# Mutating a nanobody against a PIN domain-containing protein

The target, a PIN domain-containing protein: MRTIFIDTWGWINLFNRQECHHQQVSQIYQDIRNTHGTIITTDYVLDEVYTLLFKRVPFETAQKALEAISEAIERGYVSVIWMTPERFEATQELRRKFHDKPNISFTDLSSMVVMRELGISEILTGDAHFTHVGMGFVLLP

The starting nanobody, numbered sequentially rather than by an antibody scheme: QVQLQESGGGLVQPGGSLRLSCAASGSIANMQVLGWYRQPPGKQREWVATILLNGVIFYADSVKGRFAISRDNAKNTVYLQMNDLKPEDTAVYYCNAQKNISESWGQGTQVTVSS

Here is the predicted structure of the unmutated complex.
């Protein structure tokens, strides 16, 4: 069974047809769903997604995206992993480890913590930071 | 709000087995994330195992091959079968259930592995 992580970039490219990678990302998403794969994301990622969608697309489009995410969660093919205090502390440890990479956001670091914990290597993202940390992550597309 | 109650803890010798149960006050059939955590003496609570709504399971490296999480939706119960127990498995074990923005924790059950 294939398990992938989707970060903020991945969700935005999925729901905003104006994004240059929209078609690639949509195809990957559909392939995962059609093969009954598992999609993991976090509450921190969704916070960013909800903030950015309402800034970048018309309200009705953003509202439909939120409804689609909620439905996917309800049906169980998207799972949201909550940032517990333990995961937050592990994220702070990664911040200290990568003190030389201040441009990696705390949300990205929190995603790395969850991916490491669950043994997920594949991430739907355009952010090369995930390959720069030496944790075995593989970018999609 | 679903309430959770763990049971099945106790004192066991190294190499022994225990089965923990987590009884829910309501349906778990649509709970998106169910899991077990543990807090060893004097340490921070740590993740043990997760079972997702679609049946996918994850384990912490320290328990892989020894512990098995399962859910019985008809009984509204989550289980943790613990085999080949070691002294380092000594902890209070908590179950956790998540649906949408809601999260519930049990009160915990003590597991002690000692000769």
């Amino acid at each position: 069974m294939r398990t992938i992580f989707i970060d903020t970039w991945g969700w935005i490219n999925l729901f905003n047809r104006q994004e240059c990678h929209h078609q690639q990302v949509s195809q990957i998403y559909q392939d995962i769903r059609n093969t009954h794969g598992t999609i993991i994301t976090t509450d921190y990622v969704l916070d960013e997604v909800y903030t950015l969608l309402f800034k970048r697309v018309p309200f009705e489009t953003a509202q439909k995206a939120l409804e689609a995410i909620s439905e996917a969660i309800e049906r169980g093919y998207v799972s949201v992993i909550w940032m517990t205090p333990e995961r937050f502390e592990a994220t702070q440890e990664l911040r200290r480890k990568f003190h030389d990479k201040p441009n990696i956001s705390f949300t990205d670091l929190s995603s790395m913590v969850v991916m490491r914990e669950l043994g997920i290597s594949e991430i739907l993202t355009g952010d090369a930071h995930f390959t720069h940390v030496g944790m075995g992550f593989v970018l999609l597309p | 709000q679903v309430q959770l109650q763990e049971s099945g803890g106790g004192l066991v010798q190294p190499g022994g087995s225990l089965r923990l149960s987590c009884a829910a006050s309501g349906s778990i059939a649509n709970m998106q994330v169910l899991g077990w955590y543990r807090q060893p003496p004097g340490k921070q609570r740590e993740w043990v195992a997760t079972i997702l709504l679609n049946g996918v399971i994850f384990y912490a490296d320290s328990v892989k091959g020894r512990f098995a999480i399962s859910r019985d939706n008809a009984k509204n119960t989550v289980y943790l079968q613990m085999n080949d127990l070691k002294p380092e498995d000594t902890a209070v074990y908590y179950c956790n259930a998540q649906k949408n923005i809601s999260e519930s924790w049990g009160q915990g059950t003590q597991v002690t592995v000692s000769s």

Nothing here was measured at the bench: all structures and effects on binding are a model's predictions.

## N100G

In the binder's CDR3, N100 grazes the target's I73 and W82. What happens when glycine removes its side chain?

The candidate scores level with the reference, which remains the starting design. G100 keeps only a faint touch on W82, suggesting that the asparagine contributes little.

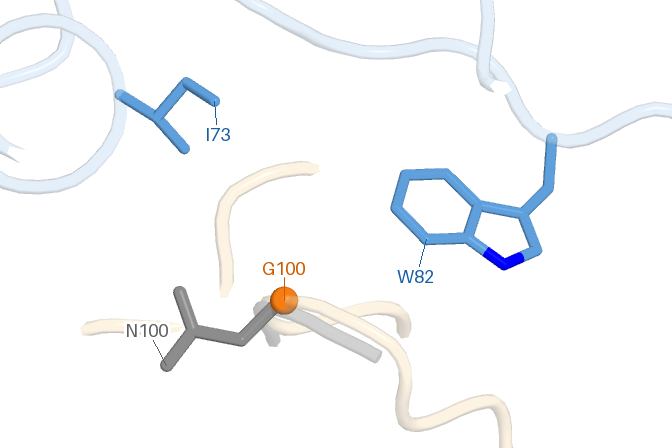
N100G near target I73 and W82, with the old side chain gray, the new one orange and target residues blue. Here and below, any dashes link polar atoms that lie close in one sampled model; the discussion ignores those that don't recur across predictions.

## L52H

The binder's L52, in CDR2, rests against S79 on a target strand. How does histidine fare there?

Predicted affinity falls sharply, and the mutation is dropped. The model cannot place this candidate with confidence. A rigid, polar ring may fit poorly where a nonpolar leucine lies close to the strand.

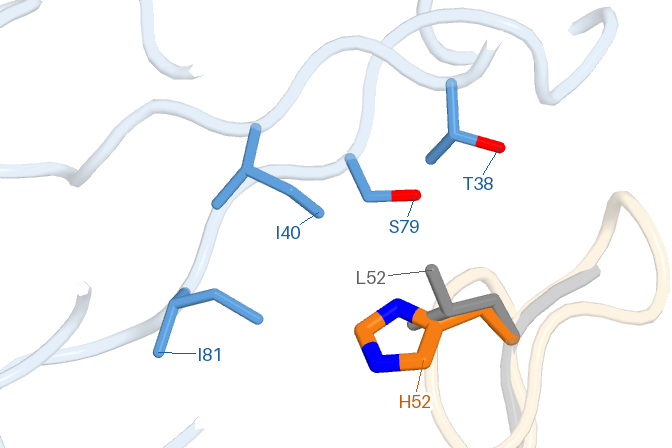
L52H overlaid on the reference pose, with target T38, I40, S79 and I81.

## Q98V

Q98 in the binder's CDR3 lies against the target's W82. What follows from exchanging it for valine?

This candidate scores far below the reference and is set aside. No reliable pose emerges. Valine is hydrophobic but short and branched near the backbone, so it may lack the reach to cover the tryptophan ring.

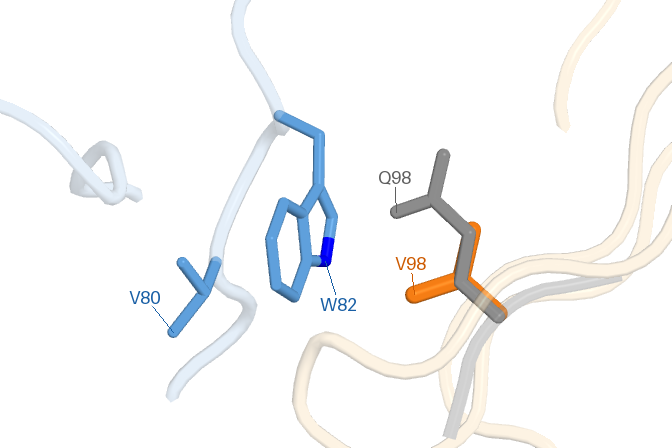
Q98V overlaid on the reference pose, with target V80 and W82.

## N54D

The binder's CDR2 residue N54 hydrogen-bonds to the target's T38. What does the similarly shaped aspartate do?

It underperforms badly in silico, so N54 stays. The binding geometry becomes uncertain. Asparagine can both donate and accept hydrogen bonds, whereas aspartate only accepts them and carries a charge that is costly to bury. Either difference could matter here.

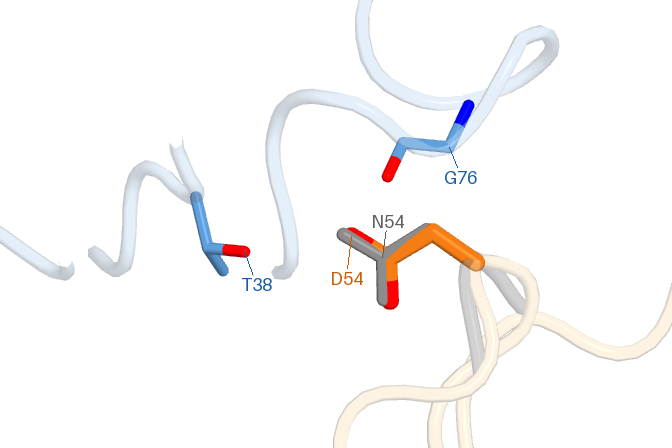
N54D overlaid on the reference pose, with target T38 and G76.

## V56P

V56, also in the binder's CDR2, sits against the target's M1. What is the effect of proline here?

Predicted affinity drops steeply, and the reference stands. The model finds no convincing complex. Proline restricts the backbone and removes its amide hydrogen, which could distort the loop that also presents L52, L53 and N54.

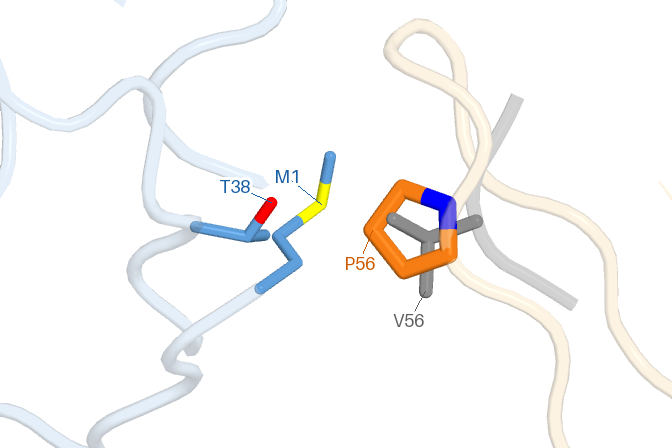
V56P beside target M1 and T38.

## V56T

Threonine has nearly valine's shape, with a hydroxyl replacing a methyl. How does it compare with the binder's V56, which contacts target M1?

Predicted affinity is essentially unchanged, and valine is retained. T56 trades the packing on M1 for a hydrogen bond to the target's T38, apparently an even exchange. Together with the proline result, this suggests that backbone shape matters more here than polarity.

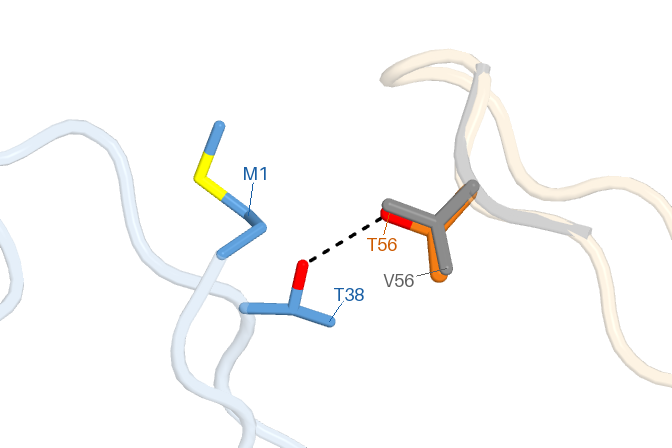
V56T beside target M1 and T38.

## F58Q

The ring of F58, in the binder's CDR2, leans on L118 in a target helix. What if it becomes glutamine?

The candidate lands far below the reference and goes no further. Its placement on the target is unresolved. A flexible polar amide is probably a poor substitute for a broad, nonpolar ring against leucine.

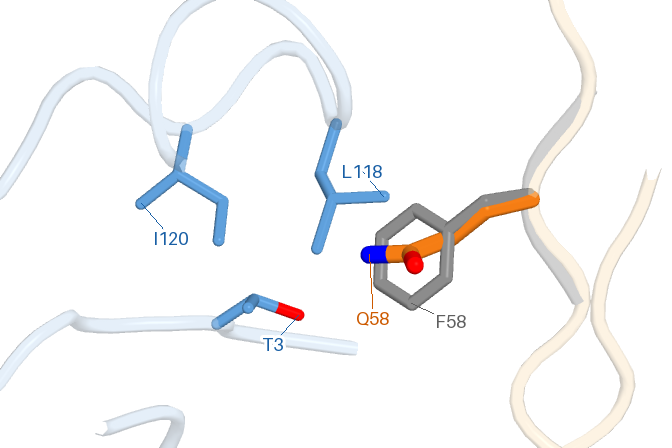
F58Q overlaid on the reference pose, with target T3, L118 and I120.

## F58Y

Tyrosine keeps the ring with which binder F58 meets target L118 and adds a hydroxyl. How does that play out?

In silico, it underperforms by a wide margin, so phenylalanine remains. Again there is no dependable pose. Aromatic character alone seems insufficient: the hydroxyl may crowd the site or be buried without a partner.

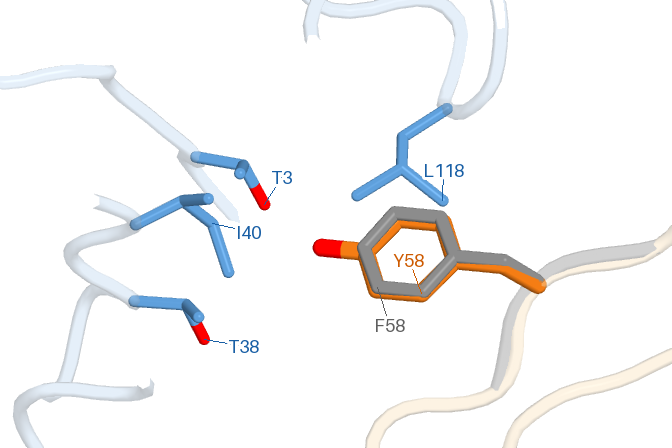
F58Y overlaid on the reference pose, with target T3, T38, I40 and L118.

## N100W

The binder's N100 makes only glancing contact with target I73 and W82. What comes of placing tryptophan there?

Predicted affinity rises, and this candidate becomes the reference. W100 nestles against the target's L46, I73 and V80 and forms a backbone hydrogen bond with W82. The large indole ring probably covers a hydrophobic patch that asparagine and glycine both leave largely unused.

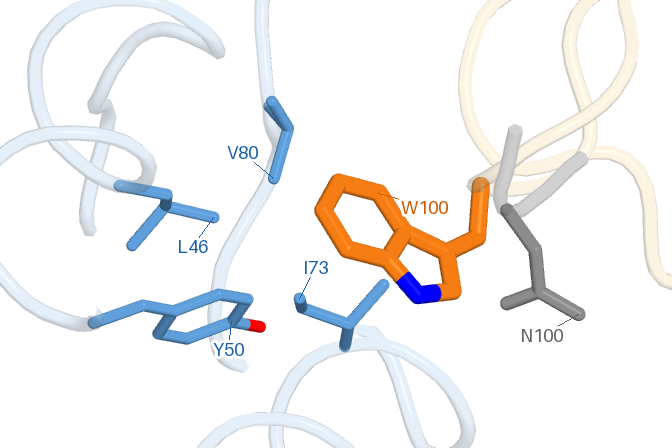
N100W among target L46, Y50, I73 and V80.

## V33Q

In the binder's CDR1, V33 only brushes the target's V80 and I81. How does glutamine perform in its place?

The candidate scores above the reference and replaces it, carrying Q33 and W100 forward. Q33 hydrogen-bonds to the backbone of target V80, a strand residue that the longer, polar side chain can engage as valine cannot.

CDR3 contacts shift too. The binder's W100 and I101 gain packing on target W82, while W100 loses it on V80 and binder E103 loses it on W82. The benefit may come from the hydrogen bond, this rearrangement or both.

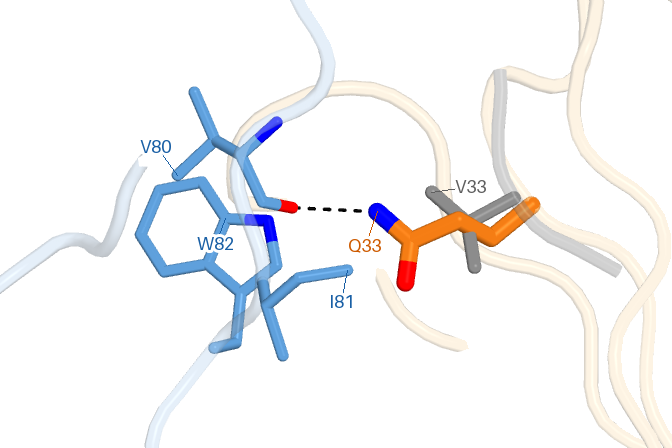
V33Q beside target V80, I81 and W82.

## W100G

The binder's W100 now presses on target L46, I73 and W82, with a backbone hydrogen bond to W82. What does glycine do in this setting?

Predicted affinity falls a long way, and W100 is kept. G100 merely skims W82, with both the packing and the hydrogen bond gone. Glycine was neutral against asparagine, but here it replaces a residue that appears to anchor the loop.

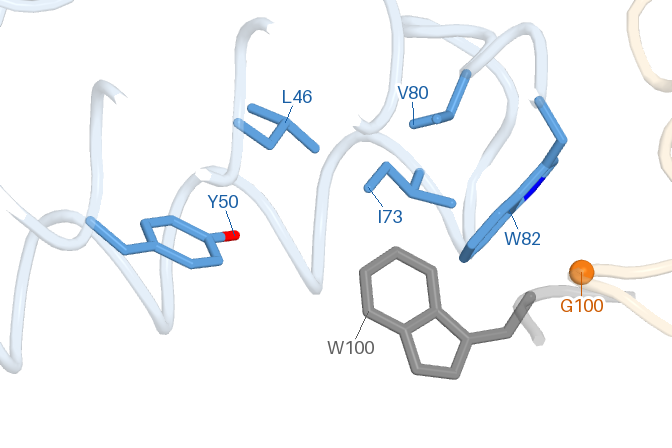
W100G among target L46, Y50, I73, V80 and W82.

## F58P

How does the design respond when binder F58, which contacts target L118, becomes proline?

It scores far below the reference, which is left as it was. The model settles on no trustworthy arrangement. Proline removes the aromatic surface and constrains the backbone. Along with glutamine and tyrosine, it points to a site that favors phenylalanine's particular shape and nonpolar character.

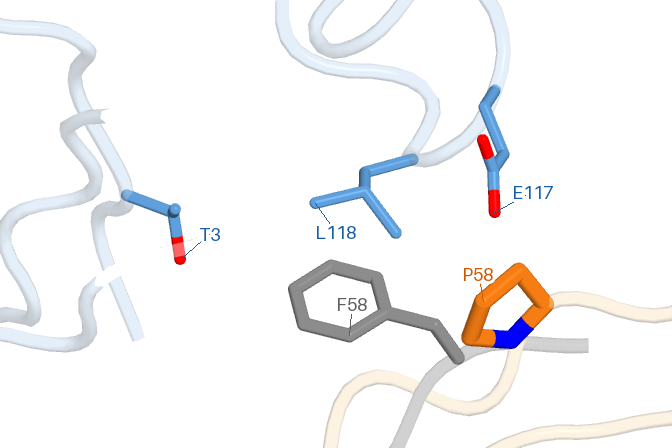
F58P near target T3, E117 and L118.

## W100N

Binder W100 lies against target L46, I73 and W82. What happens if the original asparagine returns while Q33 stays?

The candidate heavily underperforms the reference in silico and is discarded. It has no well-defined pose, probably because asparagine is too small and polar for the patch. It differs from the starting design only by V33Q, so the benefit of Q33 may depend on having W100.

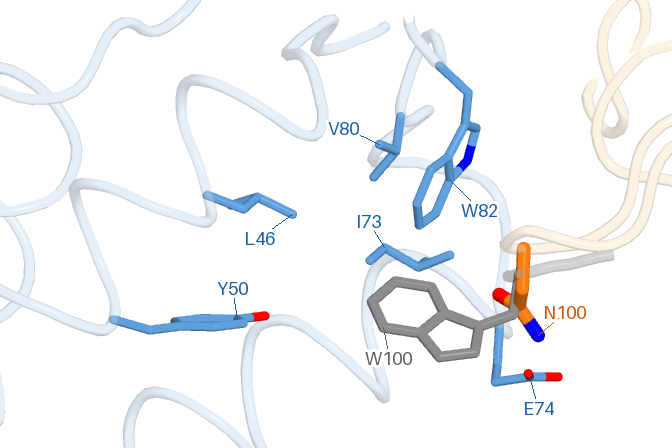
W100N among target L46, Y50, I73, E74, V80 and W82.

## W100R

Arginine is also large, but flexible and positively charged. How does it do in place of binder W100, against target L46, I73 and W82?

Predicted affinity declines sharply, leaving the reference in place. The model is unsure how this candidate would dock. Size alone seems inadequate on this hydrophobic patch, and the target's nearby E74 apparently does not make up for the lost ring.

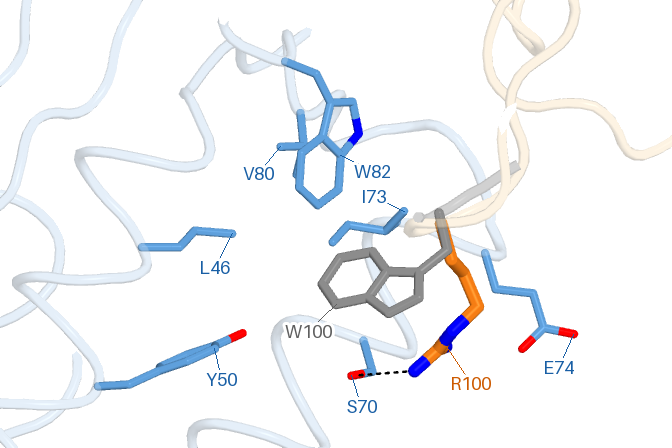
W100R among target L46, Y50, S70, I73, E74, V80 and W82.

## Q98R

The binder's Q98 rests on the target's W82. What does arginine bring to this position?

This candidate outperforms the reference in silico and takes its place. R98 still lies against W82, so the contacts alone do not explain the gain. Arginine's long chain and flat, charged tip could allow stacking or a cation–π interaction with the indole. That would fit the order seen here, with short valine lowest and glutamine in between.

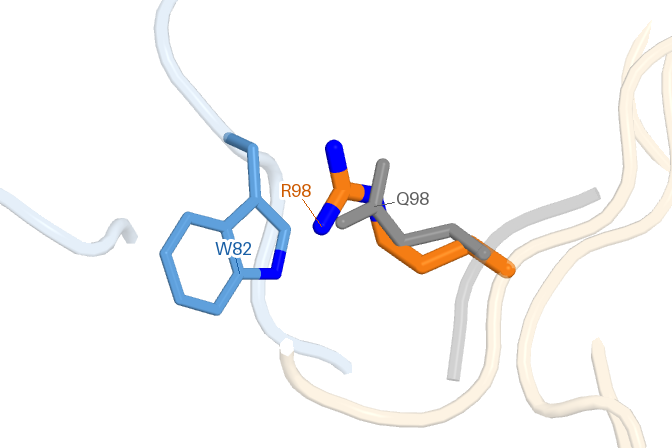
Q98R beside target W82.

## The resulting design

The best design combines V33Q, Q98R and N100W. It scores far above the starting nanobody, and its interface is predicted with confidence.

Its sequence: QVQLQESGGGLVQPGGSLRLSCAASGSIANMQQLGWYRQPPGKQREWVATILLNGVIFYADSVKGRFAISRDNAKNTVYLQMNDLKPEDTAVYYCNARKWISESWGQGTQVTVSS

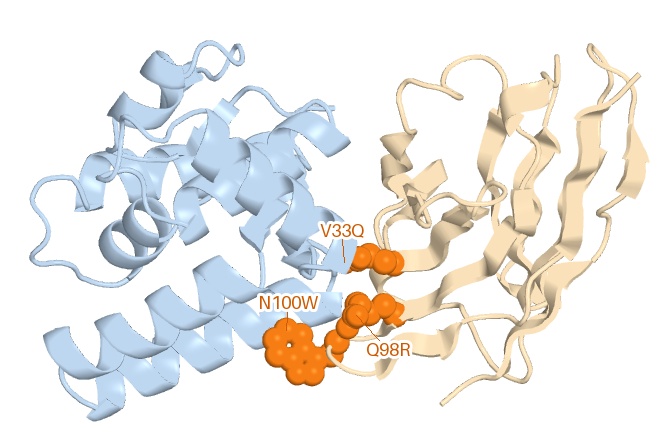
The whole final complex, with the target pale blue, the binder pale orange and side chains that differ from the start as orange spheres.

## What this target wants from a binder

The predictions favor a CDR3 built around the target's W82 and the adjoining hydrophobic patch at L46 and I73. Binder position 100 does best with the large ring of tryptophan, and position 98 with a long side chain, preferably arginine. Binder I101 adds nonpolar contact with W82. Alongside W100, glutamine at binder position 33 is favored, reaching the backbone of target V80.

In CDR2, the model prefers the original residues: nonpolar L52 against target S79, the neutral amide of N54 bonded to target T38, and F58 against target I40 and L118. Binder position 56 accepts valine or threonine.

Other modelled contacts were never varied, so their importance is untested. Binder L53 meets target G76. In the binder's framework, Q44 touches target E86 and hydrogen-bonds to E89, R45 forms a salt bridge with E86, and W47 covers target E117 and L118.

The predictions argue against histidine at binder position 52, aspartate at 54, proline at 56 or 58, glutamine or tyrosine at 58, valine at 98, and giving up W100 for glycine, asparagine or arginine. Here the predicted gains come from strengthening marginal contacts and refining the contact with target W82, while even conservative mutations in CDR2 can be costly.